Interviewer: The target is a secreted protein, or possibly one domain of it: MTARHSARCVEEAEEVVKELRAALEKAGITLPTLRIDPASLAREAPCPLVELGRCSVETARRLAAVLR

The starting binder is a nanobody of 126 residues: EVQLVESGGGLVQPGGSLRLSCAASGRTDGIFEMAWYRQAPGKGRELVAGIRDDGSTYYADSVKGRFTISRDNAKNTLYLQMNSLRPEDTAVYYCVAEKNALENATFEELAPTRYWGQGTLVTVSS

Computed backbone of the complex, before any changes:
Amino acid sequence: MTARHSARCVEEAEEVVKELRAALEKAGITLPTLRIDPASLAREAPCPLVELGRCSVETARRLAAVLR
Amino acid sequence: EVQLVESGGGLVQPGGSLRLSCAASGRTDGIFEMAWYRQAPGKGRELVAGIRDDGSTYYADSVKGRFTISRDNAKNTLYLQMNSLRPEDTAVYYCVAEKNALENATFEELAPTRYWGQGTLVTVSS
């Protein structure tokens, strides 16, 4: 069975990526490859995923500190 | 600051093959993914295939098994081998490079930056 991404699914992913980027910026954190995962967009289902990506060890430490 | 130049497009009969190339130049440090997109007449751009800097690849369902993406890091060149071509593969093919955002940037570039080539036309017709 295959299903196409709905416009709502993709819109929610775009909104979440923007929201997450803004929240991280307020904490002084940039995730350098944060985006909607293009591999999941290229597949027919389910809804697309958010790619947090890879970052430096220092950025990961900052993120961990903020989440405590 | 990143320039992408595609080549290898042309006219080919159904069932034929083509190999596209994309030469990257300029400030290529920080490119973490390269990809091919295509745009058929009257349609939007769609993702065809991508290759990440760790060598992992992904493909649109419509081309899986027929197309192969690869990259020659020494030549800074991306390839797309297209086999078993169909009329519905007719499109302008674009090379895309995505470059990471700078960590701890104080400027407005907080998201990855996407660079596009000018495109190369592939026509599959009898």

Where do they meet?

Designer: The structures are predicted, and every outcome is computed from them rather than measured. Numbering runs sequentially along each chain, with no antibody scheme.

The binder's CDR1 and CDR2 loops face a charged patch on the target made of Arg35, Asp37, Glu51 and Arg54. Its long CDR3 loop covers target Pro32 and Thr33 and reaches a helix carrying Arg21 and Glu25. Framework residues lie against the target's Pro38, Ala42, Arg43 and Glu44. Each candidate is compared with the working design, the best so far, beginning with this nanobody.

Interviewer: Is the R52I+Y58L candidate predicted to be a stronger binder than the starting design?

Designer: No, far weaker. Binder Arg52 forms salt bridges with target Asp37 and Glu51, while binder Tyr58 rests on target Pro38 and Ala39. Isoleucine has no charge and leucine no flat ring, so either loss could matter. The candidate cannot be placed reliably on the target, leaving its contacts unknown.

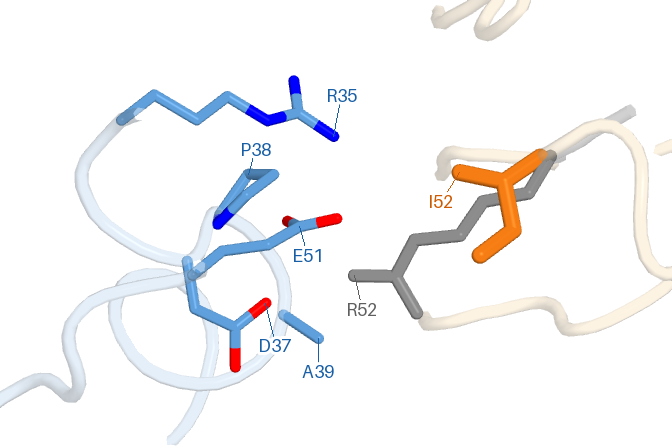
R52I is overlaid on the working design's pose, with the old side chain gray, the new one orange, and target Arg35, Asp37, Pro38, Ala39 and Glu51 blue. Throughout, dashed lines are the polar contacts of just the one model drawn; the text follows the consensus of the predictions, so the two can differ.

Interviewer: Could you help me understand the effect of F107G on recognition?

Designer: Predicted recognition improves, and this becomes the working design. Neither phenylalanine nor glycine at this CDR3 position touches the target consistently, and elsewhere binder Asp61 stops packing against target Glu44. The contacts don't explain the gain, though glycine may let the loop bend more comfortably.

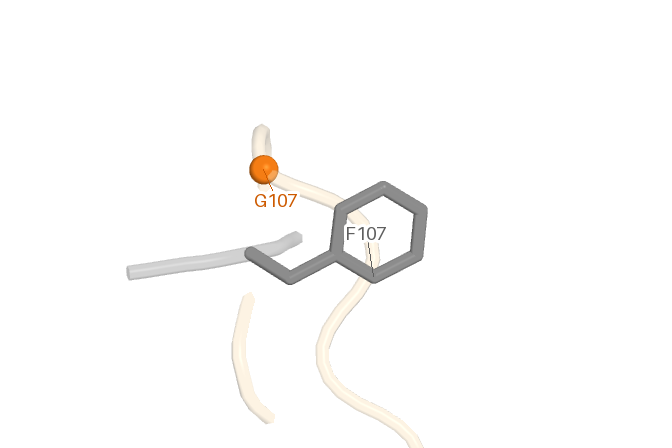
F107G is shown close up, with no target residue near enough to draw.

Interviewer: Does modelled binding survive D53S intact?

Designer: No, it is predicted to weaken sharply. Asp53 in CDR2 makes a salt bridge with target Arg54, and with serine no dependable complex emerges. Serine is still small and polar, which suggests that the negative charge is what counts.

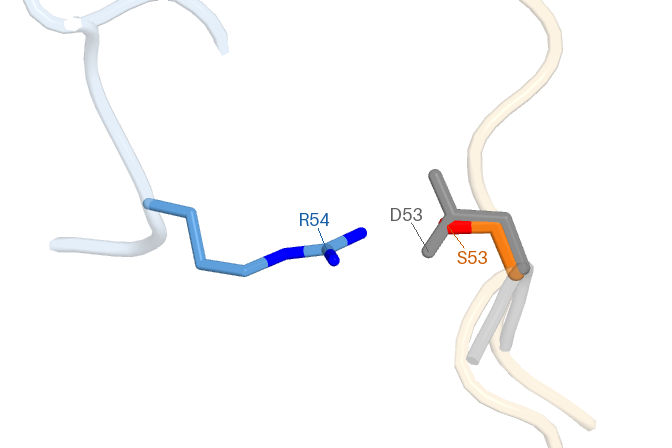
D53S is overlaid on the working design's pose beside target Arg54.

Interviewer: Is the A101W+L110Y candidate expected to hold onto the target as well as before?

Designer: No, it is expected to hold on far less well. Binder Ala101 sits against target Pro32, their backbones joined by a hydrogen bond. In the working design, Leu110 leans on target Thr30 and bonds through its backbone to target Arg21. Larger rings might disrupt these close approaches, but the new arrangement is uncertain, and this pair alone cannot separate the mutations.

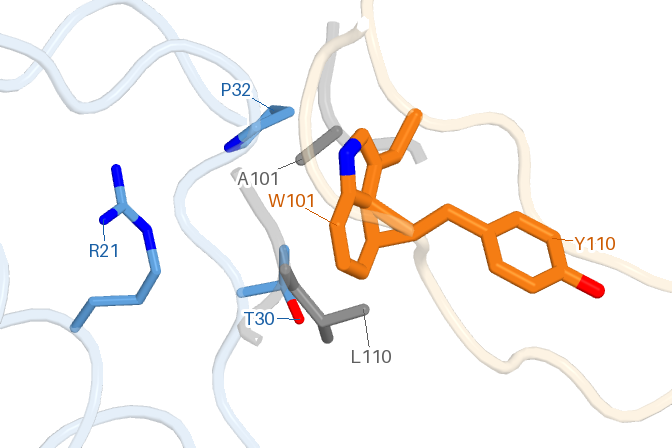
A101W+L110Y is overlaid on the working design's pose near target Arg21, Thr30 and Pro32.

Interviewer: Does R52Y+D53N confer improved recognition?

Designer: No, predicted recognition worsens greatly, with no trustworthy placement. These CDR2 neighbours supply the salt bridges to target Asp37, Glu51 and Arg54. Tyrosine and asparagine can form hydrogen bonds, but being neutral they probably cannot replace that pairing of opposite charges.

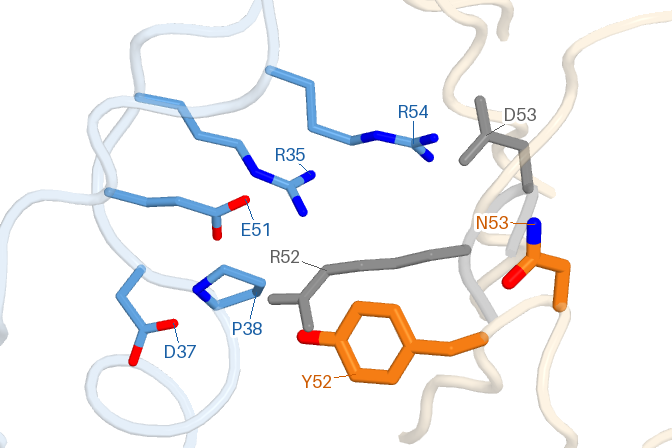
R52Y+D53N appears with target Arg35, Asp37, Pro38, Glu51 and Arg54.

Interviewer: How does P112L alter the way the binder recognises the target?

Designer: Recognition is computed to be much worse. Pro112 in CDR3 lies against target Thr33, and where leucine would sit is unclear. Both are nonpolar, but proline's ring restricts the backbone, so it may hold the loop in a shape that fits.

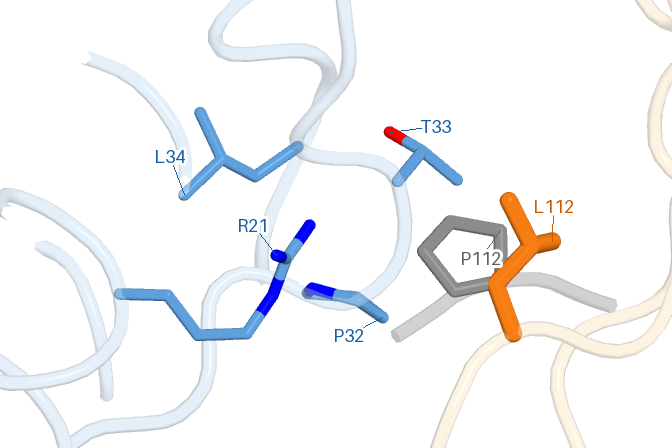
P112L is overlaid on the earlier pose among target Arg21, Pro32, Thr33 and Leu34.

Interviewer: Is the E109W candidate a stronger binder than the working design in the predictions?

Designer: No, it is predicted to be far weaker. Binder Glu109 has no lasting contact with the target, and the candidate has no reliable placement, so contacts offer no explanation. A bulky ring might crowd the interface or reshape CDR3.

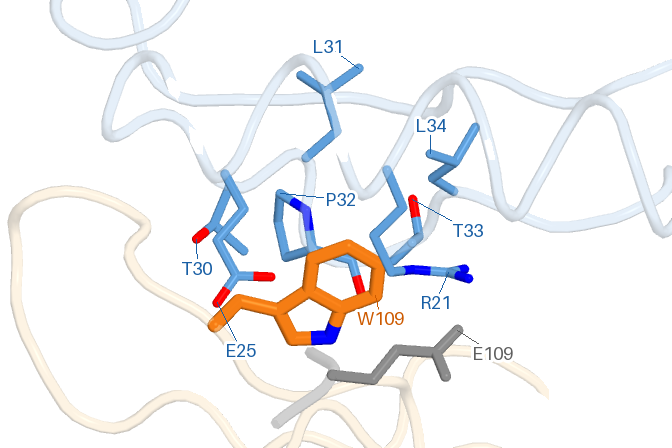
E109W is overlaid on the earlier pose near target Arg21, Glu25 and Thr30 through Leu34.

Interviewer: What effect does E108K+A111Y have on recognition?

Designer: Recognition suffers in the prediction. Binder Glu108 makes no consistent contact, while binder Ala111 nestles against target Arg21. Reversing a charge could disturb the loop, or tyrosine could be too large beside the target helix. Without a clear structure or single mutations, neither can be blamed.

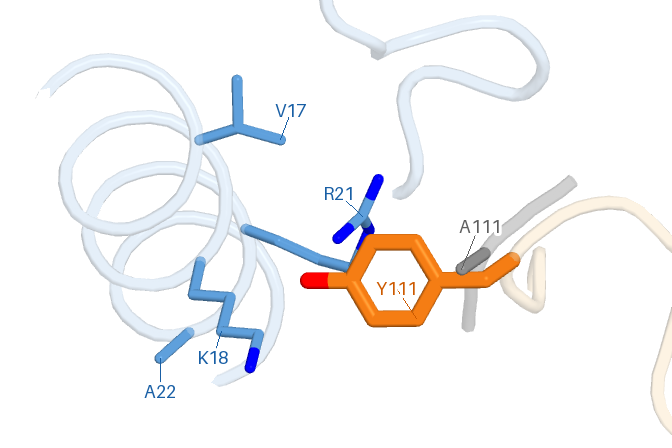
A111Y is overlaid on the earlier pose beside target Val17, Lys18, Arg21 and Ala22.

Interviewer: Does predicted binding survive R52Y alone intact?

Designer: No, it is computed to weaken severely, and the binder's position becomes uncertain. Binder Asp53 is retained here, so replacing Arg52 is damaging by itself. The likely cause is that tyrosine offers no positive charge to target Asp37 and Glu51.

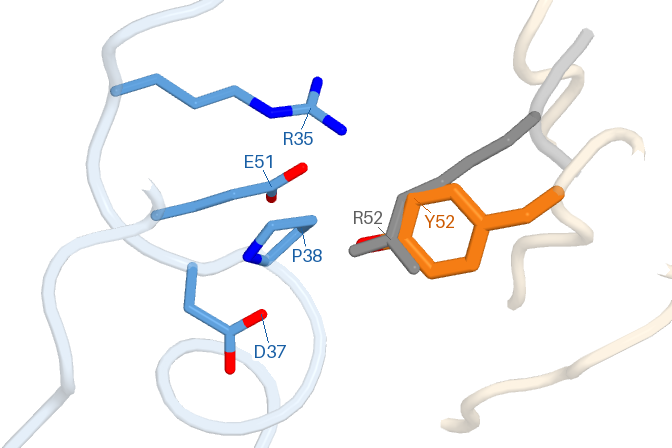
R52Y appears with target Arg35, Asp37, Pro38 and Glu51.

Interviewer: Does the L110Q candidate, as modelled, still hold on as well as before?

Designer: No, its predicted hold is far poorer. Binder Leu110 touches target Thr30 and makes a backbone hydrogen bond to target Arg21. Glutamine could in principle keep that bond, so its flexible, polar side chain may be the difficulty, though its contacts cannot be read reliably.

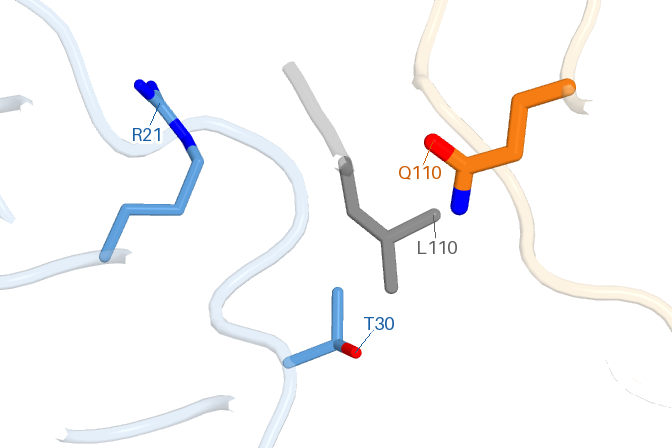
L110Q is overlaid on the earlier pose next to target Arg21 and Thr30.

Interviewer: Does L102S improve recognition of the target?

Designer: No; predicted recognition is essentially unaffected, and the working design keeps Leu102. Leucine and serine both only graze target Thr30, which may be why the swap matters so little. Binder Glu98 gains packing against target Arg35, without evident benefit.

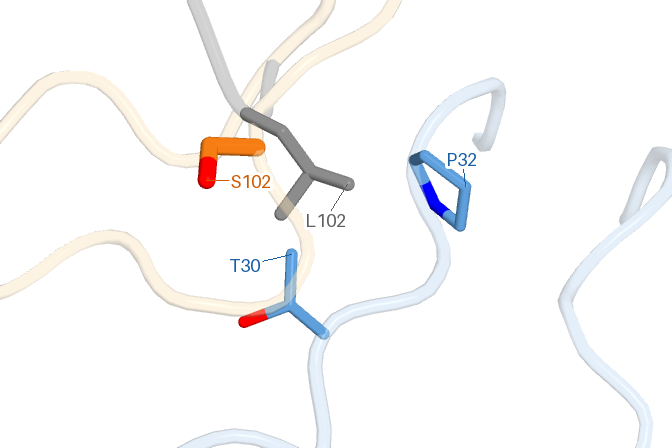
L102S is shown beside target Thr30 and Pro32.

Interviewer: How does P112Y change recognition?

Designer: It worsens greatly in the prediction, leaving no convincing complex. An aromatic ring fails, as leucine does, to stand in for the proline against target Thr33. That supports the idea that this position needs proline's compactness or rigidity.

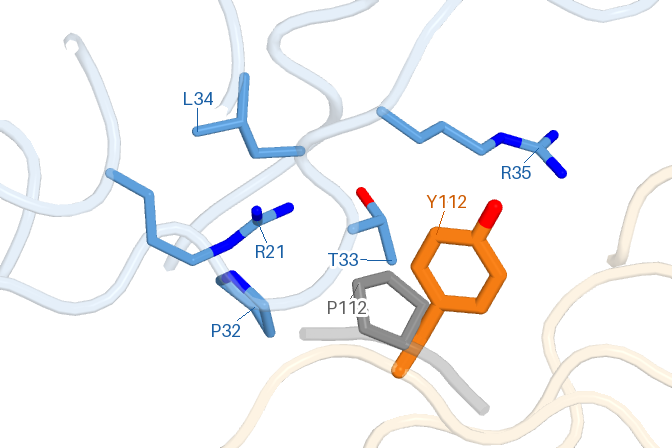
P112Y is overlaid on the earlier pose with target Arg21 and Pro32 through Arg35.

Interviewer: Is the F32Y candidate expected to be a stronger binder?

Designer: No, it is expected to be much weaker. Phe32 in CDR1 presses against target Thr33 and Arg35. Tyrosine adds only a hydroxyl, which may lack room or be buried without a hydrogen-bond partner. The modelled complex is too uncertain to tell.

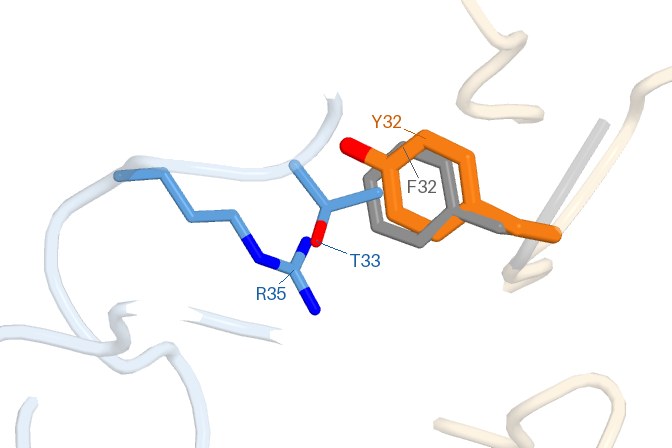
F32Y is overlaid on the earlier pose beside target Thr33 and Arg35.

Interviewer: Can you explain what L102W does to recognition?

Designer: Predicted recognition suffers. Binder Leu102 only brushes target Thr30, and the tryptophan candidate has no well-defined placement. Since serine is tolerated, added bulk is a likelier problem than the loss of leucine.

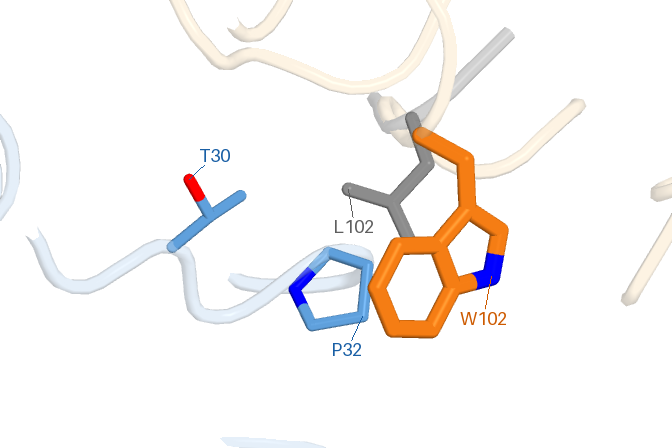
L102W appears with target Thr30 and Pro32.

Interviewer: Does computed binding survive L102S+L110Y intact?

Designer: Yes, it is predicted to stay about the same, so the working design is unchanged. Binder Ser102 skims target Thr30, as leucine does. Binder Tyr110 lies against target Arg21, Glu25 and Thr30 but lacks the backbone hydrogen bond to Arg21, perhaps an even trade. This tolerance casts suspicion on A101W in the earlier pair, although that mutation is never seen alone.

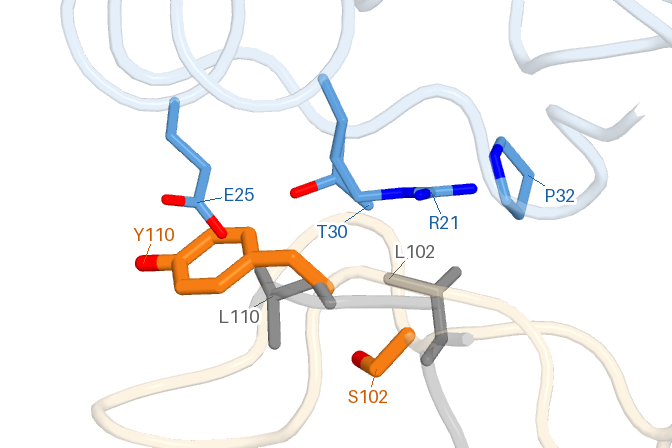
L102S+L110Y is shown with target Arg21, Glu25, Thr30 and Pro32.

Interviewer: Is the R52A candidate predicted to hold on as well as the working design?

Designer: No, far less well, and it has no dependable placement. Alanine is too small to cause crowding, yet fares as poorly as isoleucine and tyrosine do in their candidates. What they share is the lack of a positive charge for target Asp37 and Glu51. Those salt bridges apparently outweigh any repulsion between binder Arg52 and nearby target Arg35.

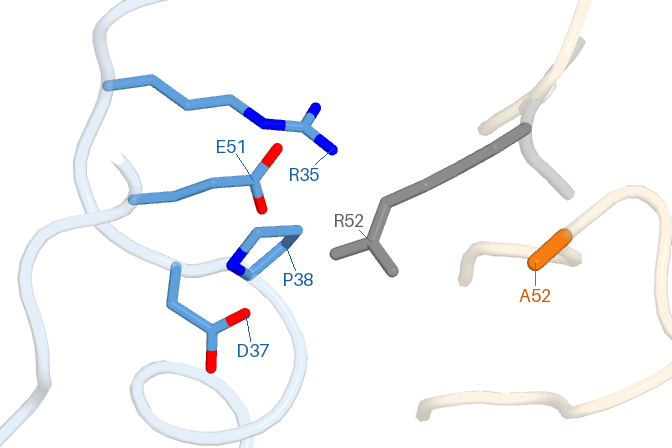
R52A appears among target Arg35, Asp37, Pro38 and Glu51.

Interviewer: Does L110A confer improved recognition?

Designer: Yes, predicted recognition improves, and L110A joins F107G in the working design. Alanine keeps the backbone hydrogen bond to target Arg21 and rests against that residue instead of Thr30. The backbones of binder Glu103 and Ala105 now hydrogen-bond to target Thr30, and binder Thr106 meets target Glu25. A small nonpolar side chain may let CDR3 settle closer than leucine, glutamine or tyrosine allows.

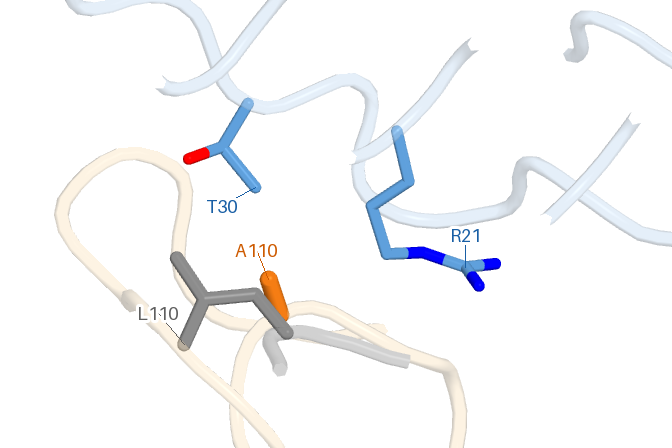
L110A is shown next to target Arg21 and Thr30.

Interviewer: How does E33D+L102S alter recognition?

Designer: Recognition is predicted to improve, and both mutations are kept. Glu33 in CDR1 forms a salt bridge with target Arg35; the shorter aspartate preserves it and also packs against that arginine. Binder position 102 stays in glancing contact with target Thr30. L102S alone is neutral in an earlier working design, which points toward E33D, but a joint effect remains possible.

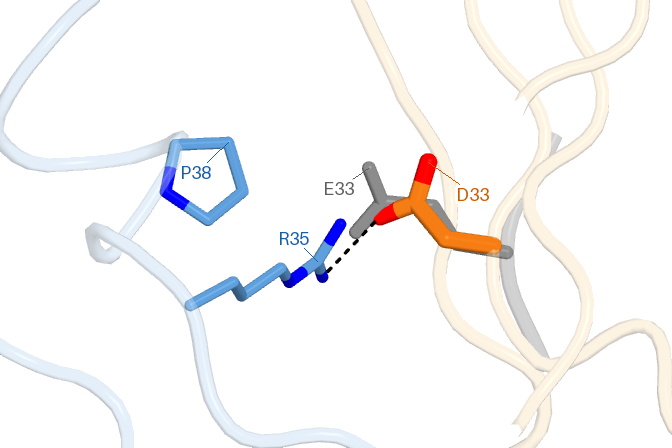
E33D appears with target Arg35 and Pro38.

Interviewer: Which design comes out best overall?

Designer: The one carrying E33D+L102S+F107G+L110A. It is predicted to bind far better than the start, with moderate confidence in its modelled interface. Its sequence is: EVQLVESGGGLVQPGGSLRLSCAASGRTDGIFDMAWYRQAPGKGRELVAGIRDDGSTYYADSVKGRFTISRDNAKNTLYLQMNSLRPEDTAVYYCVAEKNASENATGEEAAPTRYWGQGTLVTVSS

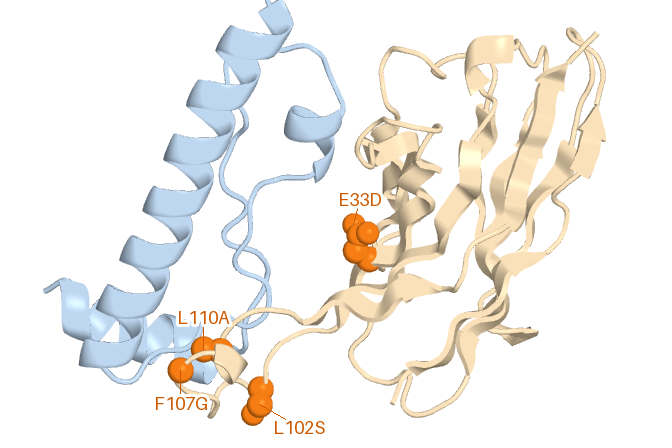
The whole final complex shows the target in pale blue and the binder in pale orange, with side chains that differ from the start as orange spheres.

Interviewer: What does this target want from a binder?

Designer: The predictions favor matched charges: binder Arg52 for target Asp37 and Glu51, binder Asp53 for target Arg54, and an acid at binder position 33, probably best as aspartate, for target Arg35. Around target Thr33 they favor the binder's Phe32, without an added hydroxyl, and its compact, rigid Pro112. The best design also keeps binder Tyr58 on target Pro38 and Ala39, binder Ala101 on target Pro32, and binder Ala111 on target Arg21, though these positions are varied only in pairs.

In CDR3, they favor glycine at 107 and alanine at 110, in a loop whose backbone hydrogen-bonds to target Glu25 and Thr30. Serine is acceptable at 102. They argue against neutralising the CDR2 charges, replacing Pro112 with a larger residue, or putting glutamine at 110 or tryptophan at 102 or 109. Even a loop position that hardly touches this target may have little room for a large side chain.